Side-chain swaps in a nanobody against a RelE/ParE family toxin

The target was a bacterial type II toxin-antitoxin system toxin of the RelE/ParE family, with this sequence: MQIRWLPSAAEDLEGIHEYLSSNHPNYAARTIRAIYEAVQGLRRFPYRGRPTSEPGVRVMQLPRSPYLIFYRLHEGAIEVLYIRHGAQDNPL

The starting nanobody, numbered sequentially rather than by an antibody scheme, was: QVQLQESGGGLVQPGGSLRLSCAASGTISRLFFMGWYRQAPGKERELVASIIGDSSTKYAESVEGRFTISRDNVKNTLYLQMNSLKPEDTAMYYCRDELWDSWGQGTQVTVSS

In silico complex, binder last:
Amino acid sequence: MQIRWLPSAAEDLEGIHEYLSSNHPNYAARTIRAIYEAVQGLRRFPYRGRPTSEPGVRVMQLPRSPYLIFYRLHEGAIEVLYIRHGAQDNPL
Amino acid sequence: QVQLQESGGGLVQPGGSLRLSCAASGTISRLFFMGWYRQAPGKERELVASIIGDSSTKYAESVEGRFTISRDNVKNTLYLQMNSLKPEDTAMYYCRDELWDSWGQGTQVTVSS
Repeated sequence: MQIRWLPSAAEDLEGIHEYLSSNHPNYAARTIRAIYEAVQGLRRFPYRGRPTSEPGVRVMQLPRSPYLIFYRLHEGAIEVLYIRHGAQDNPL
Repeated sequence: QVQLQESGGGLVQPGGSLRLSCAASGTISRLFFMGWYRQAPGKERELVASIIGDSSTKYAESVEGRFTISRDNVKNTLYLQMNSLKPEDTAMYYCRDELWDSWGQGTQVTVSS
């Protein structure tokens, strides 16, 4: 199953890296790699994320991270929609 | 889409140096999360180095201390500086945009006396 990063999700990932590089530089790369690997893991376990109130949209949380990864299964692919910080508003 | 083109490969003696370049084009490539991979004859393609942003780098153990990945955002180009080359570094080298899963066509590096 193919992974597609929507432009909005890619921008979120870059923004997270920029923020962490300024404020928590020791964790920036590690966090980005963890998000990336969690998304890659959806190829084996596409239903790992919980359903959300938005039809077809699932959410996955990294084990030791505040970030929530929103995705959907669409046209035989996993589409990464956006990434939110867990302290921010989200539609769970 | 992202298009990637490698250059700078060639024949070099053991102990020599090469700098590989990967020129990116397309509307969405910002070289945010990039990697260099290599494939020797009869072997699997393996990660050599990766970079996130400007400075978050990771290297295969076999090349650490000898190879340096970097990027130039003005030229939209990724680099791999390869020093102290060994015959076992002989391979086809590919750049990859990790987010877009885009590969270049490769550049051959041959290290022999």

Every structure and binding outcome here was predicted by computation, and none was measured in an experiment.

Trial 1. Should F32I and G53A be made together, the prediction ran, recognition of the target would deteriorate. In the binder's CDR1, Phe32 had rested against the target's helical residues Leu13, Glu14, His17 and Ile32. The smaller isoleucine reached only Glu14 and His17, giving up the hydrophobic partners. In CDR2, Ala53 met the target's His17 and Ala29, where glycine had only grazed His17. The binder also moved, and its Ser50 lost a hydrogen bond to the target's Arg33. The lost contacts probably outweighed the new ones, and the starting design remained the incumbent, our best so far.

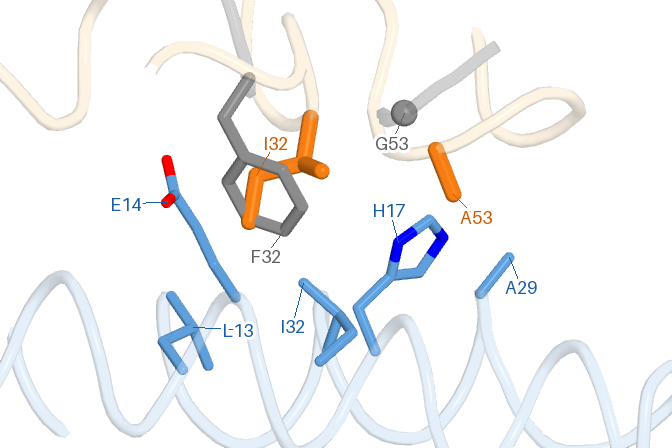
F32I and G53A beside the target's Leu13, Glu14, His17, Ala29 and Ile32, with old side chains in gray, new ones in orange and target residues in blue. Each close-up shows one of several predicted models, with close polar atoms joined by dashes; the text counts only contacts that most of the models share.

Trial 2. The model said that F32Y with S50P greatly weakened the interface. Tyrosine adds only a hydroxyl to phenylalanine, yet Tyr32 found no lasting partner. Proline, which cannot donate a hydrogen bond, gave up Ser50's link to the target's Arg33 and merely brushed its Tyr36. The binder settled differently, its Phe33 taking over the target's Leu13 and Ile32, while its Glu98 lost a hydrogen bond to Tyr36. Either swap could have caused the rearrangement, and we kept neither.

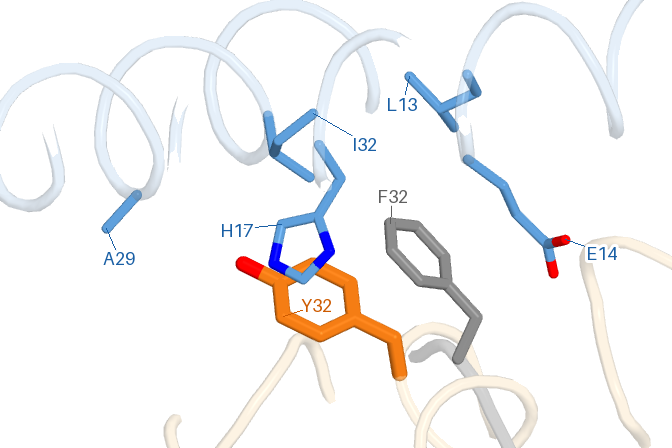
F32Y, shown with the target's Leu13, Glu14, His17, Ala29 and Ile32.

Trial 3. With I28G in place, the binder roughly matched the incumbent in predicted binding. Position 28 lies in CDR1, but neither isoleucine nor glycine made sustained contact with the target. Removing the side chain apparently cost little because the interface had never used it. With nothing gained, Ile28 stayed.

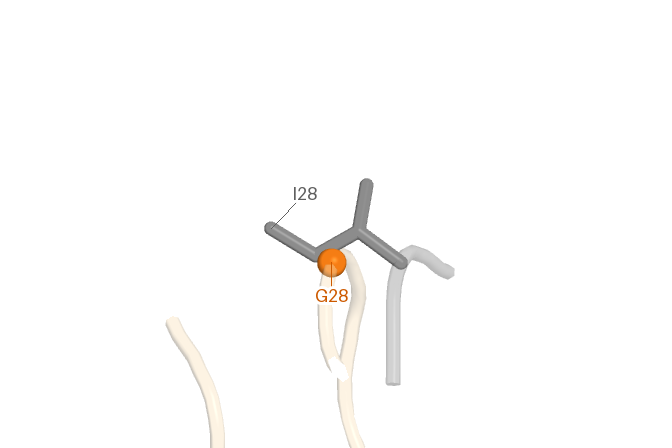
I28G, with no target residue near enough to be drawn.

Trial 4. Looking at F32N and I52V, the computed verdict was about neutral. Asn32 traded the phenyl ring's broad contact for hydrogen bonds to the target's Glu14 and His17, both suitable partners for an amide. In CDR2, Ile52 had touched the target's His17, Ile32 and Arg33, and the shorter valine kept the last two while exchanging His17 for Tyr36. As the binder repositioned, its Phe33 picked up the target's Leu13, Glu14 and Ile32, but its Arg30 lost a salt bridge to Glu14 and its Glu98 lost the hydrogen bond to Tyr36. Gains and losses seemed to cancel, perhaps because a neighbor covered the hydrophobic surface that Phe32 had left. The incumbent stood.

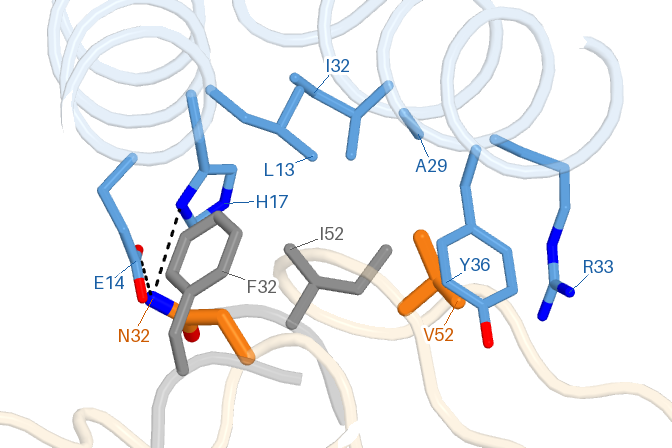
F32N and I52V among the target's Leu13, Glu14, His17, Ile32, Arg33 and Tyr36.

Trial 5. The R30A and F32R variant, modelled in complex with the target, was seemingly a far weaker binder. Alanine removed the CDR1 salt bridge to the target's Glu14. Arg32 formed another with the target's Glu18 and hydrogen-bonded to His17, but abandoned Leu13 and Ile32. The binder's Phe33 again filled in there. This time, however, the binder's Ser50, Ile52 and Lys58 all came away from the target's Arg33, which may explain why the new salt bridge was not enough. Both swaps were dropped.

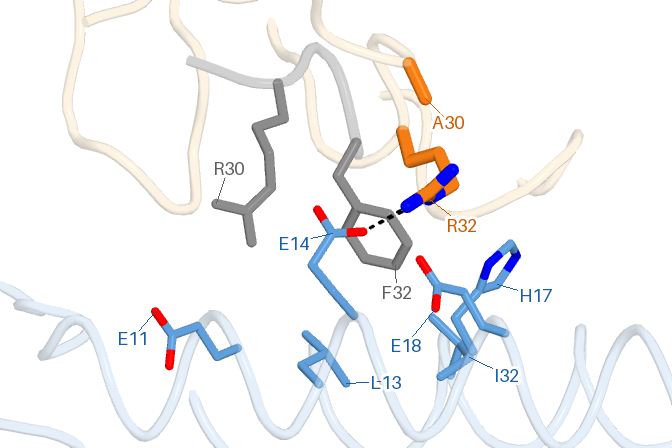
R30A and F32R near the target's Glu11, Leu13, Glu14, His17, Glu18 and Ile32.

Trial 6. Our calculations indicated that F33T with L99W strongly disfavored complex formation. The binder's Phe33 had leaned on the target's Tyr36, while Leu99, in CDR3, had nestled between Trp5 on a target strand and the helical Ala10 and Leu13. The variant could not be placed reliably, so we had no new contacts to read. Tryptophan may have been too bulky for that hollow, or threonine too small and polar for Tyr36. The incumbent was unchanged.

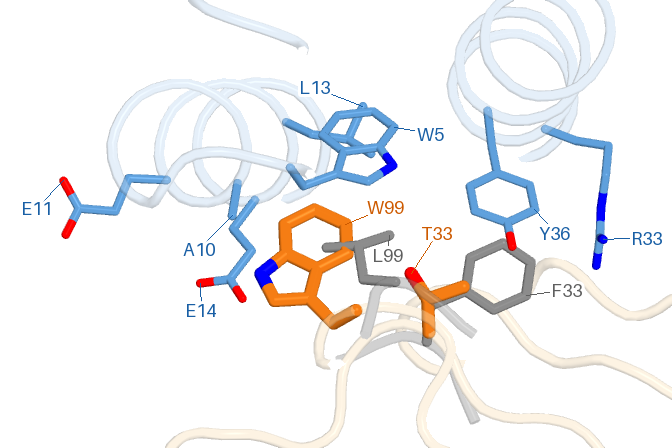
F33T and L99W with the target's Trp5, Ala10, Leu13, Arg33 and Tyr36.

Trial 7. Should I52L and S56A be made, recognition was expected to deteriorate sharply. In CDR2, Ile52 had sat against the target's His17, Ile32 and Arg33, while Ser56 had only skimmed His17, Ala29 and Arg33. No trustworthy arrangement emerged for the variant. Leucine is as large as isoleucine but branches farther from the backbone, so shape may have mattered, although the loss of the serine hydroxyl could not be excluded. We retained neither swap.

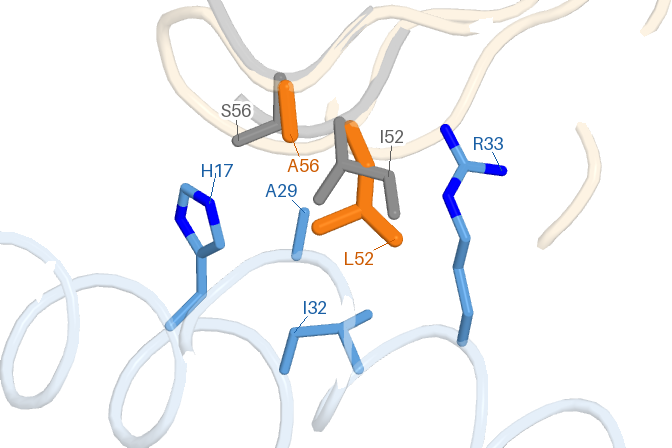
I52L and S56A, overlaid on the earlier design's pose, with the target's His17, Ala29, Ile32 and Arg33.

Trial 8. According to the model, R30Y with F32H severely weakened the interface. Tyrosine lacked the positive charge with which the binder's Arg30 had paired with the target's Glu14, and histidine put a smaller, more polar ring where Phe32 had covered Leu13 and Ile32. The placement of the variant was too uncertain to interpret. Trial 4 had survived losing both that salt bridge and the phenyl ring, so perhaps nothing compensated here. The pair was set aside.

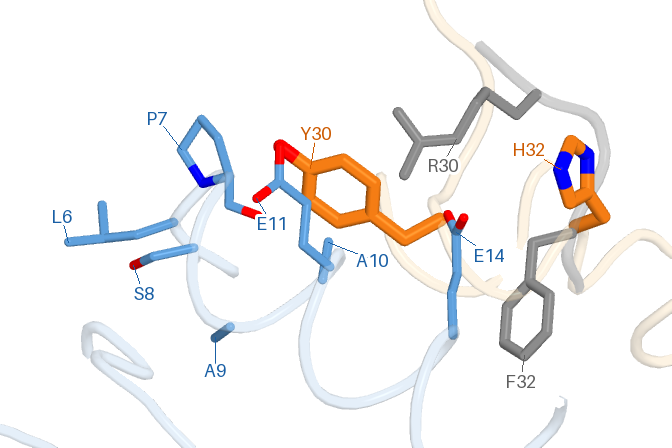
R30Y and F32H, superimposed on the earlier design's pose, with the target's Pro7, Ala10, Glu11 and Glu14.

Trial 9. With L99A in place, the binder fell far below the incumbent in predicted binding, and no dependable complex was found. Because this swap came alone, we could assign the loss to position 99. Alanine's methyl group presumably could not fill the space that leucine had occupied among the target's Trp5, Ala10 and Leu13. That pointed to Leu99 as a hydrophobic anchor, and it stayed.

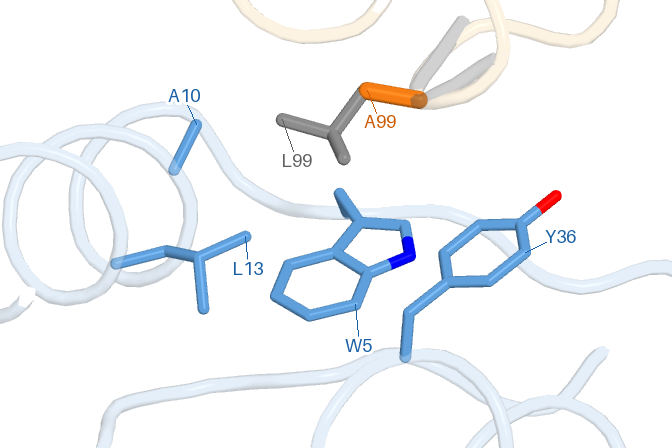
L99A, laid over the earlier design's pose, with the target's Trp5, Ala10, Leu13 and Tyr36.

Trial 10. Looking at F32I with I52N, the predicted verdict was very unfavorable. The binder's Phe32 and Ile52 had both rested on the target's His17 and Ile32, so the swaps disturbed one patch from two sides, shrinking one side chain and making the other polar. The model gave no credible placement. F32I had still allowed one in trial 1, which cast some suspicion on the asparagine without isolating it. We kept the incumbent.

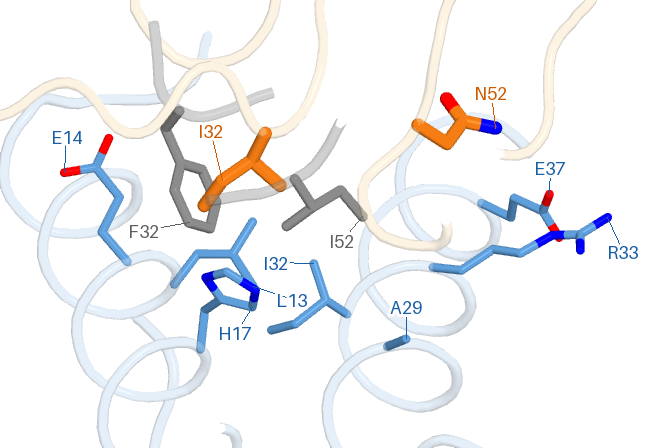
F32I and I52N around the target's Leu13, Glu14, His17, Ala29, Ile32 and Arg33.

Trial 11. Modelled with the target, the F33L and W100L variant appeared to be a stronger binder. Leu33 preserved the contact with the target's Tyr36, so an aromatic ring was evidently unnecessary there. In CDR3, Trp100 had lain against the target's Trp5 and Pro7, whereas Leu100 had no regular partner. Elsewhere, the binder's Ile52 gained the target's Ala29, and its Asp101 formed a salt bridge with the target's Arg43. Trimming the large rings may have let the loops seat better, though neither swap could take the credit alone. This variant became the incumbent.

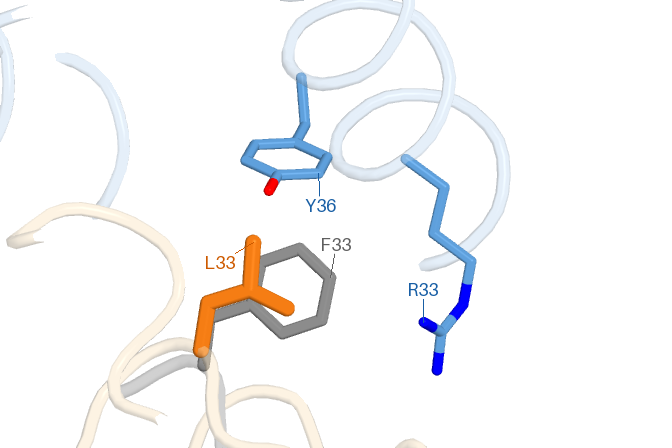
F33L next to the target's Arg33 and Tyr36.

Trial 12. Our calculations indicated that E98G heavily disfavored the complex. The binder's Glu98, in CDR3, had both lain against the target's Tyr36 and hydrogen-bonded to it. Glycine did neither, and in the displaced binder it only grazed the target's His17 and Ala29. The binder's Leu99 lost the target's Ala10, and its Ile52 lost Ala29. Glycine may have both removed a support and loosened the loop beside the leucine anchor. The swap was discarded.

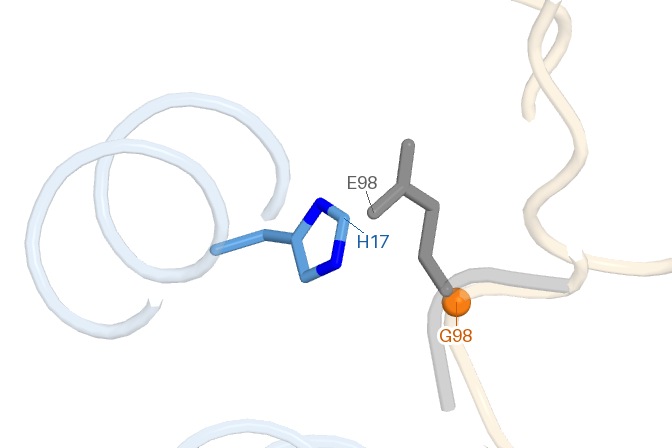
E98G with the target's His17, the old binder laid onto the new pose.

Trial 13. Should I52Y and S56D be made, the forecast was for much poorer recognition. Of Ile52's partners on the target, His17, Ala29, Ile32 and Arg33, tyrosine retained only Arg33. Asp56 touched Ala29 and replaced Ser56's backbone hydrogen bond to Arg33 with a salt bridge. But the binder shifted, breaking its Ser50 hydrogen bond to Arg33 and its Asp101 salt bridge to Arg43. The large ring plausibly fitted badly where a compact side chain had sat, and the new charge pair did not rescue the design. Neither swap went forward.

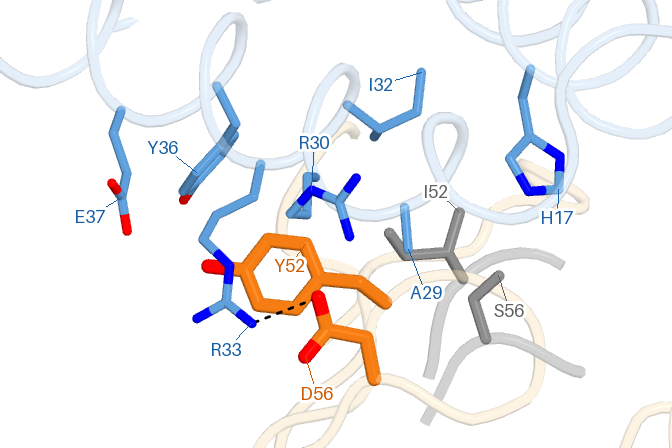
I52Y and S56D with the target's His17, Ala29, Ile32, Arg33 and Tyr36.

Trial 14. The model said that D54A with R96K strengthened the interface. Position 54, in CDR2, had no persistent target contact as either aspartate or alanine. In CDR3, Arg96 had stood near the target's Arg43, positive against positive, whereas Lys96, though still charged, no longer made that close approach. Relief of repulsion was a reasonable inference, but the contacts could not tell us what D54A contributed. Both swaps entered the new incumbent.

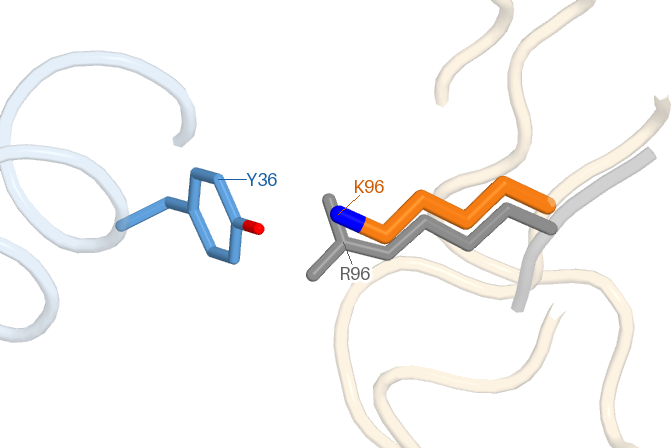
R96K, drawn with the target's Tyr36.

Trial 15. With L33I and T57E in place, the binder was predicted to underperform the incumbent. The binder's Ile33 kept leucine's contact with the target's Tyr36 and added the target's Ile32. In CDR2, Thr57 had lightly touched the target's Arg33, but Glu57 did not engage it despite the opposite charge. The binder's Ser56 also lost a hydrogen bond it had by then made to the target's His17. That loss may have counted for more than the added hydrophobic contact, and we kept Leu33 and Thr57.

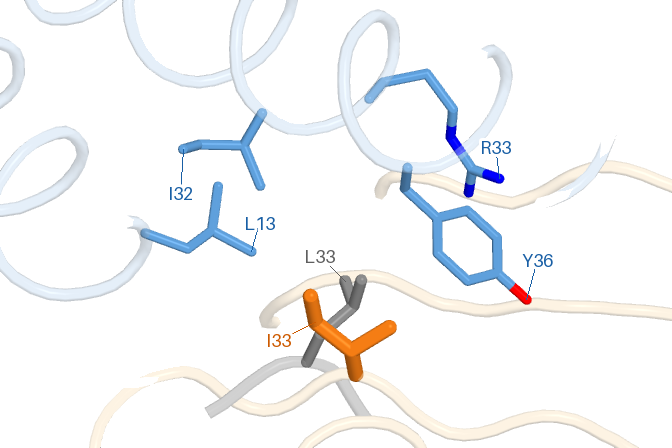
L33I beside the target's Leu13, Ile32, Arg33 and Tyr36.

Trial 16. Looking at E98F, the computed verdict was favorable. The binder's Phe98 gave up glutamate's hydrogen bond to the target's Tyr36 but still lay against that residue. Set beside the glycine result, this suggested that the position needed a substantial side chain against the tyrosine more than it needed the hydrogen bond. A phenyl ring offers broad nonpolar contact without the cost of partly burying a charge. The swap was kept.

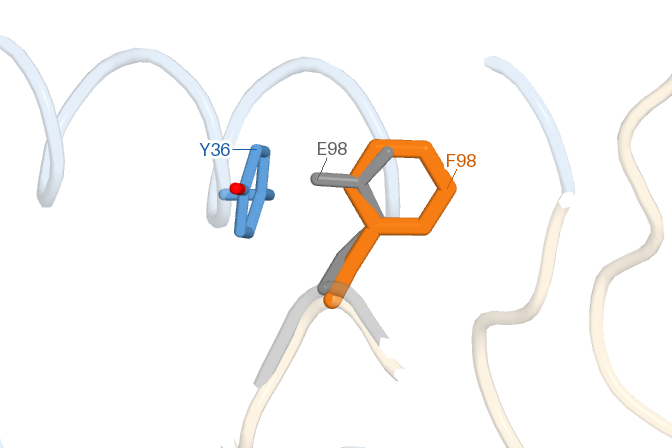
E98F alongside the target's Tyr36.

The best design overall carried F33L, D54A, R96K, E98F and W100L. It was predicted to bind far better than the start, with a confidently modelled interface, and its sequence was: QVQLQESGGGLVQPGGSLRLSCAASGTISRLFLMGWYRQAPGKERELVASIIGASSTKYAESVEGRFTISRDNVKNTLYLQMNSLKPEDTAMYYCKDFLLDSWGQGTQVTVSS

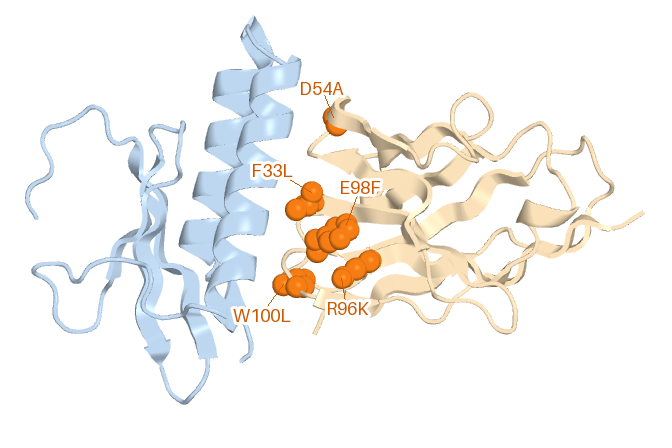
The whole final complex, with the target in pale blue, the binder in pale orange and the side chains that differ from the start as orange spheres.

So what did this target want? The predictions favored hydrophobic side chains of the right size across its helices and the adjoining strand. The clearest case was the binder's Leu99, which ended against the target's Trp5, Ala10, Leu13 and Tyr36, with the binder's Phe98 and Leu33 also covering Tyr36. They favored Phe32 over the target's Leu13, Glu14, His17 and Ile32, and a compact, beta-branched Ile52 against His17, Ala29, Ile32 and Arg33, although asparagine and valine together had served about as well at those positions. Around this core, the binder's Arg30 paired with the target's Glu14, its Ser56 hydrogen-bonded to His17, and its Lys58 lay along Arg33 despite their like charges. Trp100 and Ile28 appeared dispensable.

The predictions argued against stripping the side chain from binder position 98 or 99. Less firmly, because those swaps came in pairs, they argued against tryptophan at 99, against leucine, asparagine or tyrosine at 52, and against leaving an arginine close to the target's Arg43. Nor did they favor designs that won a salt bridge while pulling the binder away from its established contacts.